Fitting a minibinder to the acetolactate synthase small subunit

The target was the small subunit of acetolactate synthase from Campylobacter, the regulatory part of an enzyme that helps make branched-chain amino acids.

Target sequence: MKKKVIVLFVDNNPGVLARITLLFAQRGFNISSLTVSETCIENVSRISIVVDAKEEIITQVIKQSSKLVEVHCIHLPDETNMILKDLLLLKLYIKSCDRKKICLLADLYNAKMIDISDDSLILELVASPEIIDEYLEKMQEFEILEQTRTGITAMERGVVNFHCNL

Starting binder, 84 residues: GQAALRRFLAEVVAEARRRYPRKRLKVVQLDPDEVEVEDALRALRAADSGDPNEVVLVGYRNGGRSHVLVLVDRRIFIFMAPRQ

Here is the predicted structure of the unmutated complex.
Amino acid sequence: MKKKVIVLFVDNNPGVLARITLLFAQRGFNISSLTVSETCIENVSRISIVVDAKEEIITQVIKQSSKLVEVHCIHLPDETNMILKDLLLLKLYIKSCDRKKICLLADLYNAKMIDISDDSLILELVASPEIIDEYLEKMQEFEILEQTRTGITAMERGVVNFHCNL
Amino acid sequence: GQAALRRFLAEVVAEARRRYPRKRLKVVQLDPDEVEVEDALRALRAADSGDPNEVVLVGYRNGGRSHVLVLVDRRIFIFMAPRQ
Repeated sequence: MKKKVIVLFVDNNPGVLARITLLFAQRGFNISSLTVSETCIENVSRISIVVDAKEEIITQVIKQSSKLVEVHCIHLPDETNMILKDLLLLKLYIKSCDRKKICLLADLYNAKMIDISDDSLILELVASPEIIDEYLEKMQEFEILEQTRTGITAMERGVVNFHCNL
Repeated sequence: GQAALRRFLAEVVAEARRRYPRKRLKVVQLDPDEVEVEDALRALRAADSGDPNEVVLVGYRNGGRSHVLVLVDRRIFIFMAPRQ
């Protein structure tokens, strides 16, 4: 199923995120990813939402989001011009015989070893969602103690910038 | 009302002129006091000439709130007027 990124710019009032997620839940939207970050404008947050690329779903996201007074801009980016990134932290149990293979796989994917102990290590990978999925598939042969992903953050290439000016 | 929409549309047009000083602006204001987003998007597509040097702006009212659709460089922004 193709995915669509929709970006909301919202006033960062108490409860705004809860109200947004409730509206989507009430409509049965399948949200693959939701990330929130502050912008350069005080009290304005950027929310990146990834949904199925069905026109009906996209239209409903627009309709429901626009009902919230805190939402002042919705951006539907050019999908052909997007940068999509995710951050993986992956904690592995280390067996001595596995160290070389783990290092080789980390190098192959440009993952960083950010913590090393006698019995464990933590790998960091910043990459597209597809690359992270591929990496995790290859790392399944090791004992994974813990993994976490931030979810997709997205930014359109070029000089497009309406996000902060209203 | 349509007066409020006209004022908000003018604000977004001014912003678009500042952001895209070299592009031509095409501005449409939809007359009904209640326009669904589907119909506003249809109006946006109908106004779109395909010219990369064009910005299309469509103002409409929905739910007592003024909205402006902006199509520029193949992306769509939807601006909503601040609450009172």

The site centred on a target strand running through H72 to L76, flanked by a helix carrying T59, I62, K63 and S66 and by a loop carrying F162. The binder's fourth strand paired with that target strand. All structures and binding effects described here were computed, not measured. Each candidate was made from the best design so far, the template, and compared with it. Substitutions always refer to the binder.

The first candidate changed Y to F at position 20 and M to I at position 80. On this prediction, the pair made binding stronger, and it became the template. Loop residue 20 still packed against target F162, now without a hydroxyl. In the fourth strand, I80 kept the backbone hydrogen bond to target H72 and contact with S66, but no longer packed against V71, C73 or I74. The contacts did not explain the gain.

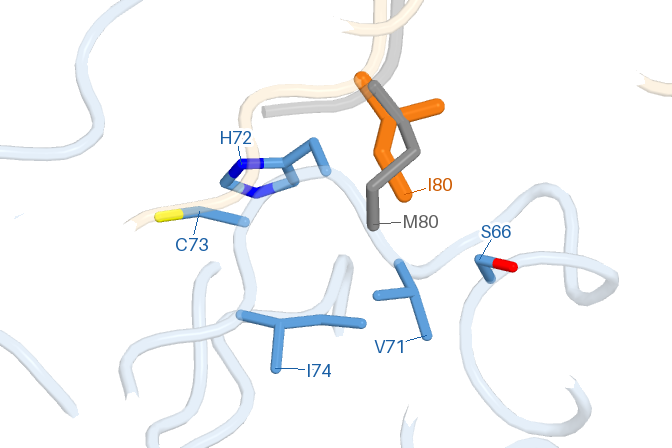
M to I at position 80 near target S66 and V71 to I74, with the old side chain gray, the new one orange and target residues blue. In every panel, a dashed line is a polar contact in that particular model; the discussion ignores those that don't recur across predictions.

Next came E to D at both positions 15 and 38. Per the model, this probably impaired recognition of the target. E15, in the first helix, had rested on target F162, while E38, in the second, had packed against T59 and formed a salt bridge with K63. The aspartates only grazed these partners, suggesting that the same charge on a shorter side chain was not enough.

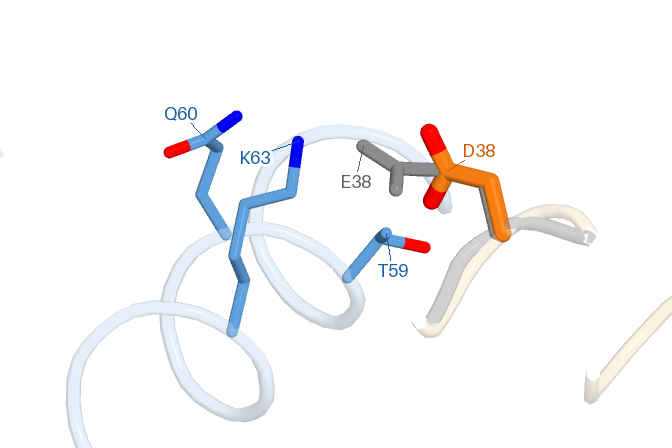
E to D at position 38, with target T59, Q60 and K63.

With V to W at position 70 and I to W at position 78, the computed verdict was much weaker binding. In the third strand, residue 70 lost its packing on target F162. W78 kept target I62 and I74 and added S65, S66 and C73, but binder E15 and F20 lost F162, and E36 lost its salt bridge to K63. The bulky rings may have disturbed the wider fit.

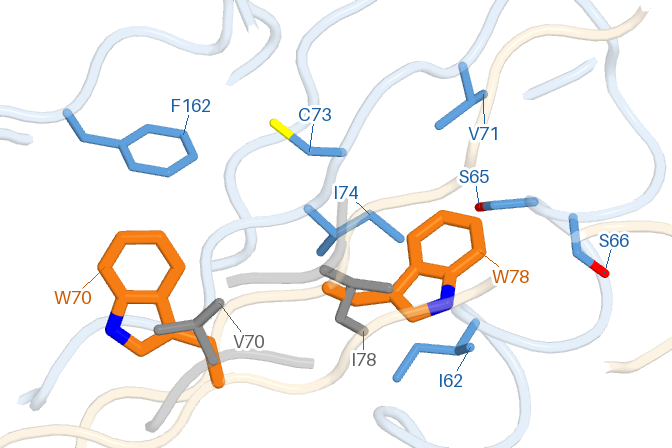
V to W at position 70 and I to W at position 78, with target I62, S66, I74 and F162.

Changing E to D at position 38 and F to E at position 77 hurt predicted binding. D38 again lacked the salt bridge to target K63. In the fourth strand, E77 still packed against target H75 and F162 and added a hydrogen bond to H75. The lost bridge was a recurring suspect, though a charge beside F162 may also have been costly.

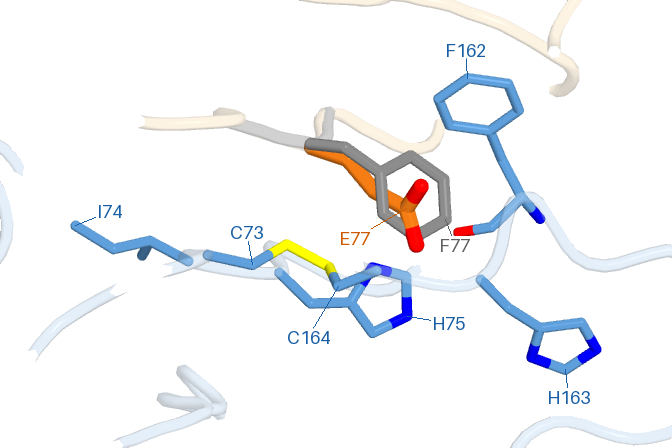
F to E at position 77, with target H75 and F162.

Predicted affinity for I to V at position 78 went down. Valine kept the backbone hydrogen bond to target I74 and the packing against I62 and I74. The binder's second helix gained contacts with target T59 and I62, while E36 lost K63. Isoleucine's extra carbon probably filled this hydrophobic spot better.

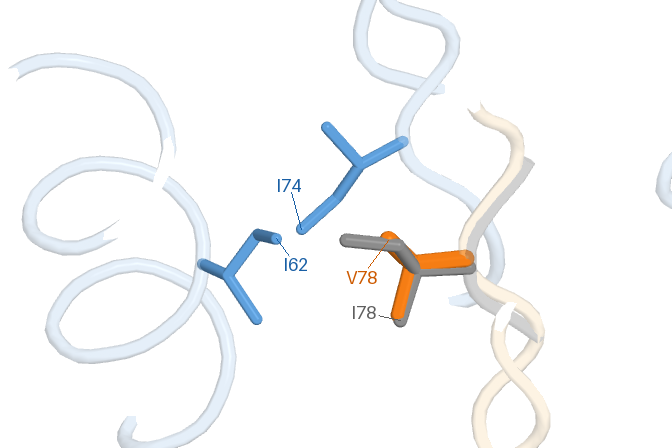
I to V at position 78, with target I62 and I74.

The next candidate changed I to L at position 78 and I to E at position 80. On this prediction, binding became much weaker. Both kept their partners, and E80 added a hydrogen bond to target S66. Elsewhere, binder E36, R74 and R75 lost contacts with target K63, D78 and P77, respectively. Leucine's different branching or a partly buried glutamate could have been responsible.

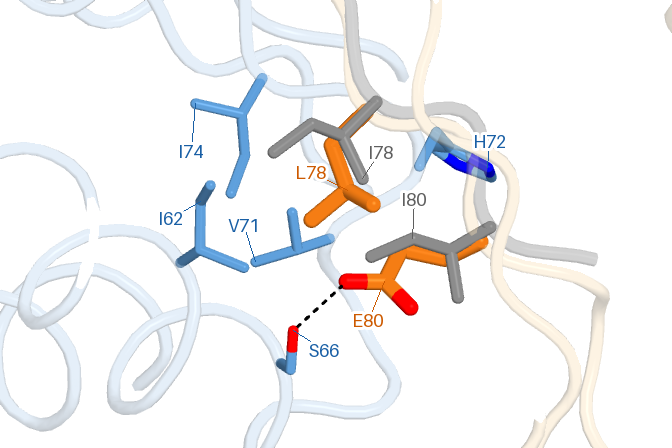
I to L at position 78 and I to E at position 80, with target I62, S66, H72 and I74.

Per the model, R to S at position 75 probably enhanced recognition, and this became the template. At the start of the fourth strand, arginine had packed against target P77, E156 and V160, forming a salt bridge with E156. Serine instead hydrogen-bonded to E156 and the backbone of target D78, while binder D73 gained contact with V160. A compact polar residue apparently suited this corner better than a long charged one.

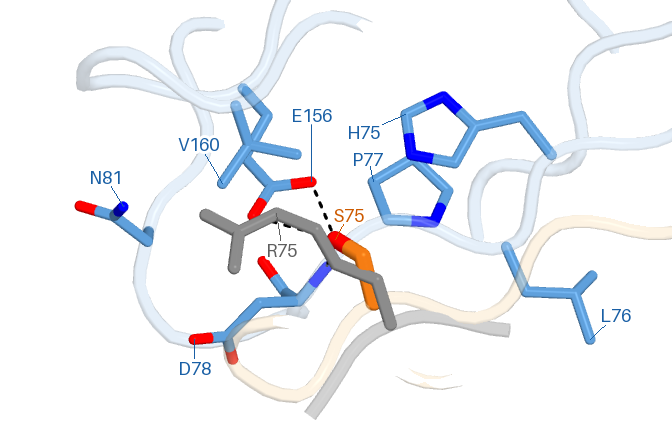
R to S at position 75, with target P77, D78, E156 and V160.

For E to K at position 36 with F to W at position 79, the computed verdict was weaker binding. Reversing the charge of loop residue 36 removed its salt bridge to target K63. W79, in the fourth strand, kept target C73 and F162 and hydrogen-bonded to the F162 backbone, but lost C164 and L166. Binder V12 also lost L166, so the larger ring may have unsettled this hydrophobic patch.

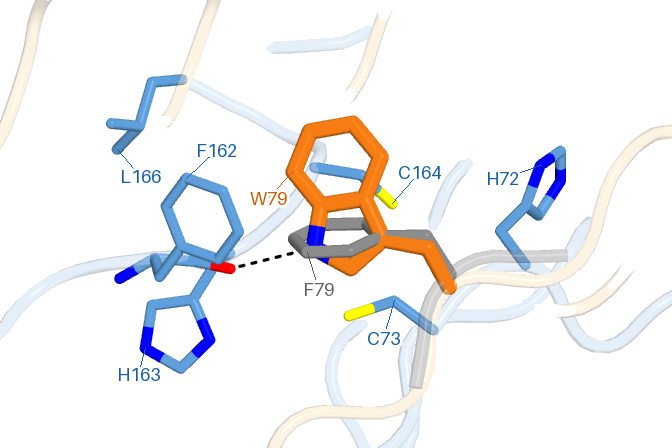
F to W at position 79, with target C73, F162, C164 and L166.

Changing R to E at position 19 and E to W at position 36 was roughly neutral for predicted binding, so the template stayed. In the first helix, residue 19 lost a hydrogen bond to the target N161 backbone but still packed against F162. W36 made no lasting target contact. The salt bridge from position 36 to K63 therefore looked dispensable, at least in this combination.

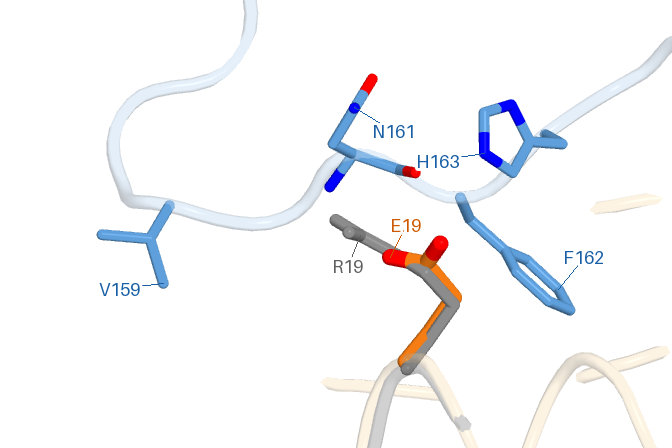
R to E at position 19, with target N161 and F162.

Predicted affinity for F to L at position 20 with R to K at position 65 stayed about the same, and neither was kept. F20 had no stable target contact in this template, and leucine only brushed F162. In the third strand, R65 had hydrogen-bonded to the backbone of target L68, V69 and V71, whereas lysine reached that of S66 and L68. Either positive side chain seemed able to engage these backbone oxygens.

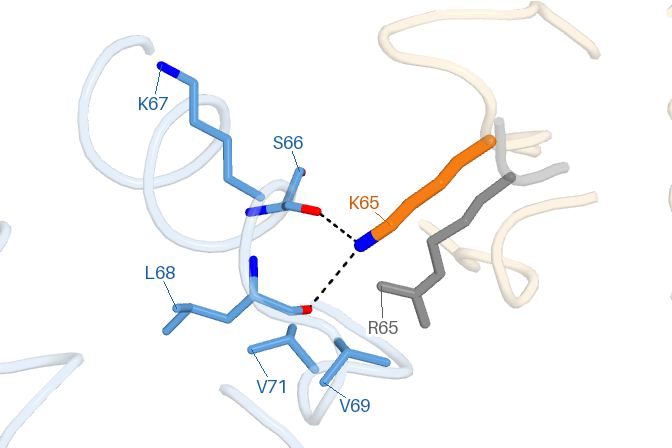
R to K at position 65, with target S66, L68, V69 and V71.

On the next prediction, F to Q at position 77 made binding little different, leaving the template in place. Phenylalanine had packed against target H75, V160 and F162. Glutamine kept H75, touched N161 and hydrogen-bonded to the V160 backbone. These polar contacts perhaps made up for the missing ring.

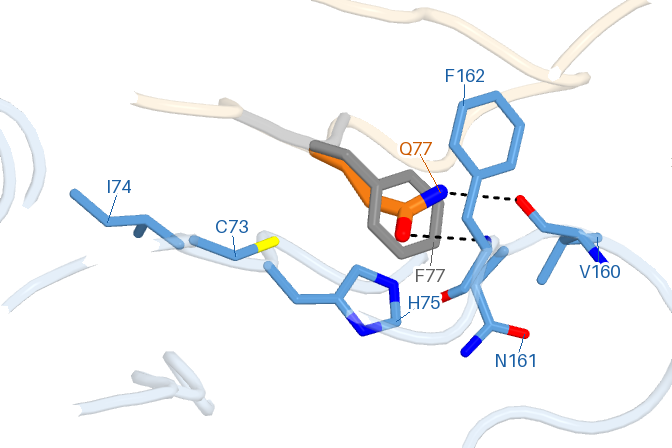
F to Q at position 77, with target H75, V160, N161 and F162.

Per the model, H to Y at position 67 with F to M at position 77 probably left recognition intact, and the template stood. In the third strand, H67 had only grazed target S66, while tyrosine packed against it and hydrogen-bonded to its backbone. M77 kept target H75 and F162 but lost V160, so flexible methionine seemed a passable stand-in for the ring.

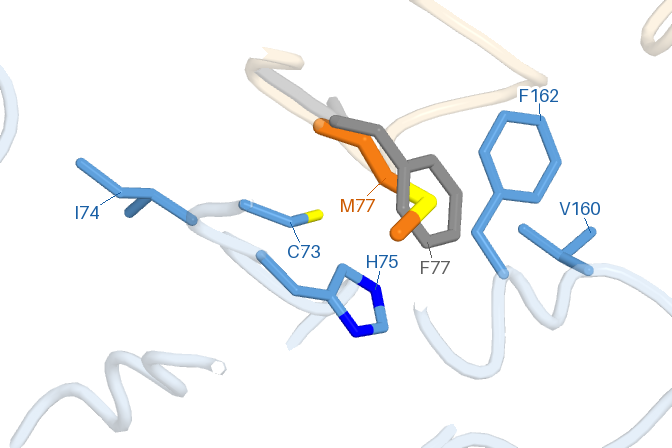
F to M at position 77, with target H75, V160 and F162.

For I to Y at position 80, the computed verdict was essentially unchanged binding, and isoleucine stayed. Tyrosine kept target S66 and the backbone bond to H72, added packing on S65, V71 and I74, and hydrogen-bonded to the I62 backbone. The position evidently had room for a ring, but the extra contacts brought no clear benefit.

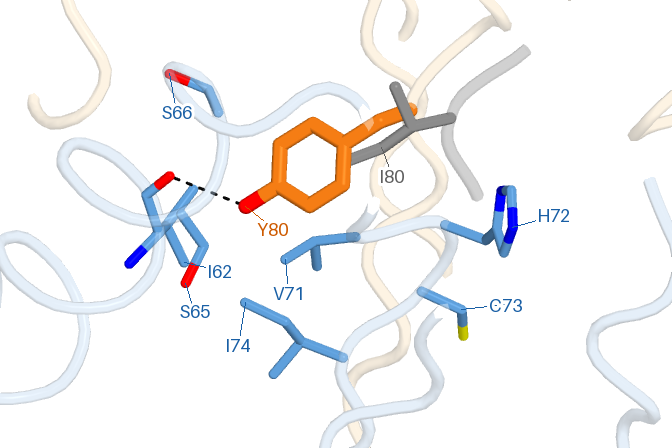
I to Y at position 80, with target I62, S65, S66, V71 and I74.

Changing S to I at position 75 and F to W at position 77 hurt predicted binding. I75 packed against target E156 and V160 but could not replace serine's hydrogen bonds to E156 and D78. W77 kept target H75 and F162 while trading V160 for C73. A greasy side chain beside the charged E156 was a plausible cause.

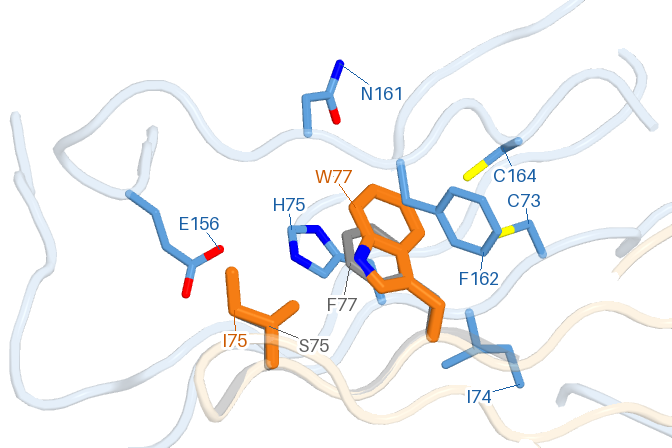
S to I at position 75 and F to W at position 77, with target C73, H75, E156 and F162.

Predicted affinity for V to S at position 72 with F to W at position 77 went up, making this the template. In the third strand, V72 had only skimmed target V160, and serine made no lasting contact. W77 packed against target F9, C73, H75 and F162 and hydrogen-bonded to H75. Tryptophan seemed to fit well with serines at binder positions 72 and 75, though neither substitution was tested alone.

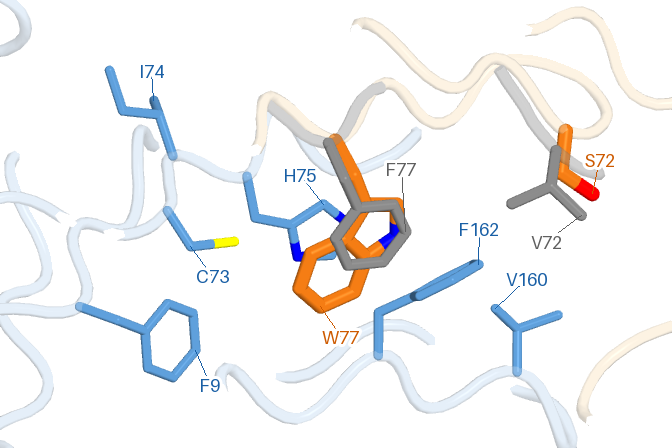
V to S at position 72 and F to W at position 77, with target F9, C73, H75 and F162.

That design was the best overall, with a confidently modelled interface and far better predicted binding than the start. It carried F20, S72, S75, W77 and I80.

Final sequence: GQAALRRFLAEVVAEARRRFPRKRLKVVQLDPDEVEVEDALRALRAADSGDPNEVVLVGYRNGGRSHVLVLSDRSIWIFIAPRQ

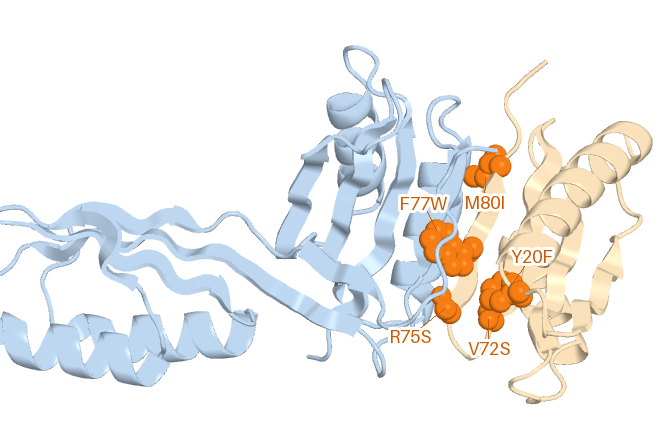
The final complex, with the target pale blue, the binder pale orange and side chains that differ from the start as orange spheres.

For this target, the predictions favored a strand whose backbone at binder positions 76, 78 and 80 paired with target L76, I74 and H72. They favored isoleucine at 78 against target I62 and I74, phenylalanine at 79 against C73, F162 and L166, and a small hydrogen-bonding residue at 75 near E156. Position 77 tolerated several uncharged side chains, with tryptophan doing best alongside S72 and S75, and position 80 accepted isoleucine or tyrosine. Around the strand, the best design had a long acid at 38 reaching target K63, a positive residue at 65, and V70 and the first helix packed around target F162.

The predictions argued against replacing I78, even conservatively. On the less direct evidence of paired substitutions, they also disfavored shortening E15 or E38, acids at 77 or 80, isoleucine at 75, and tryptophan at 70 or 79.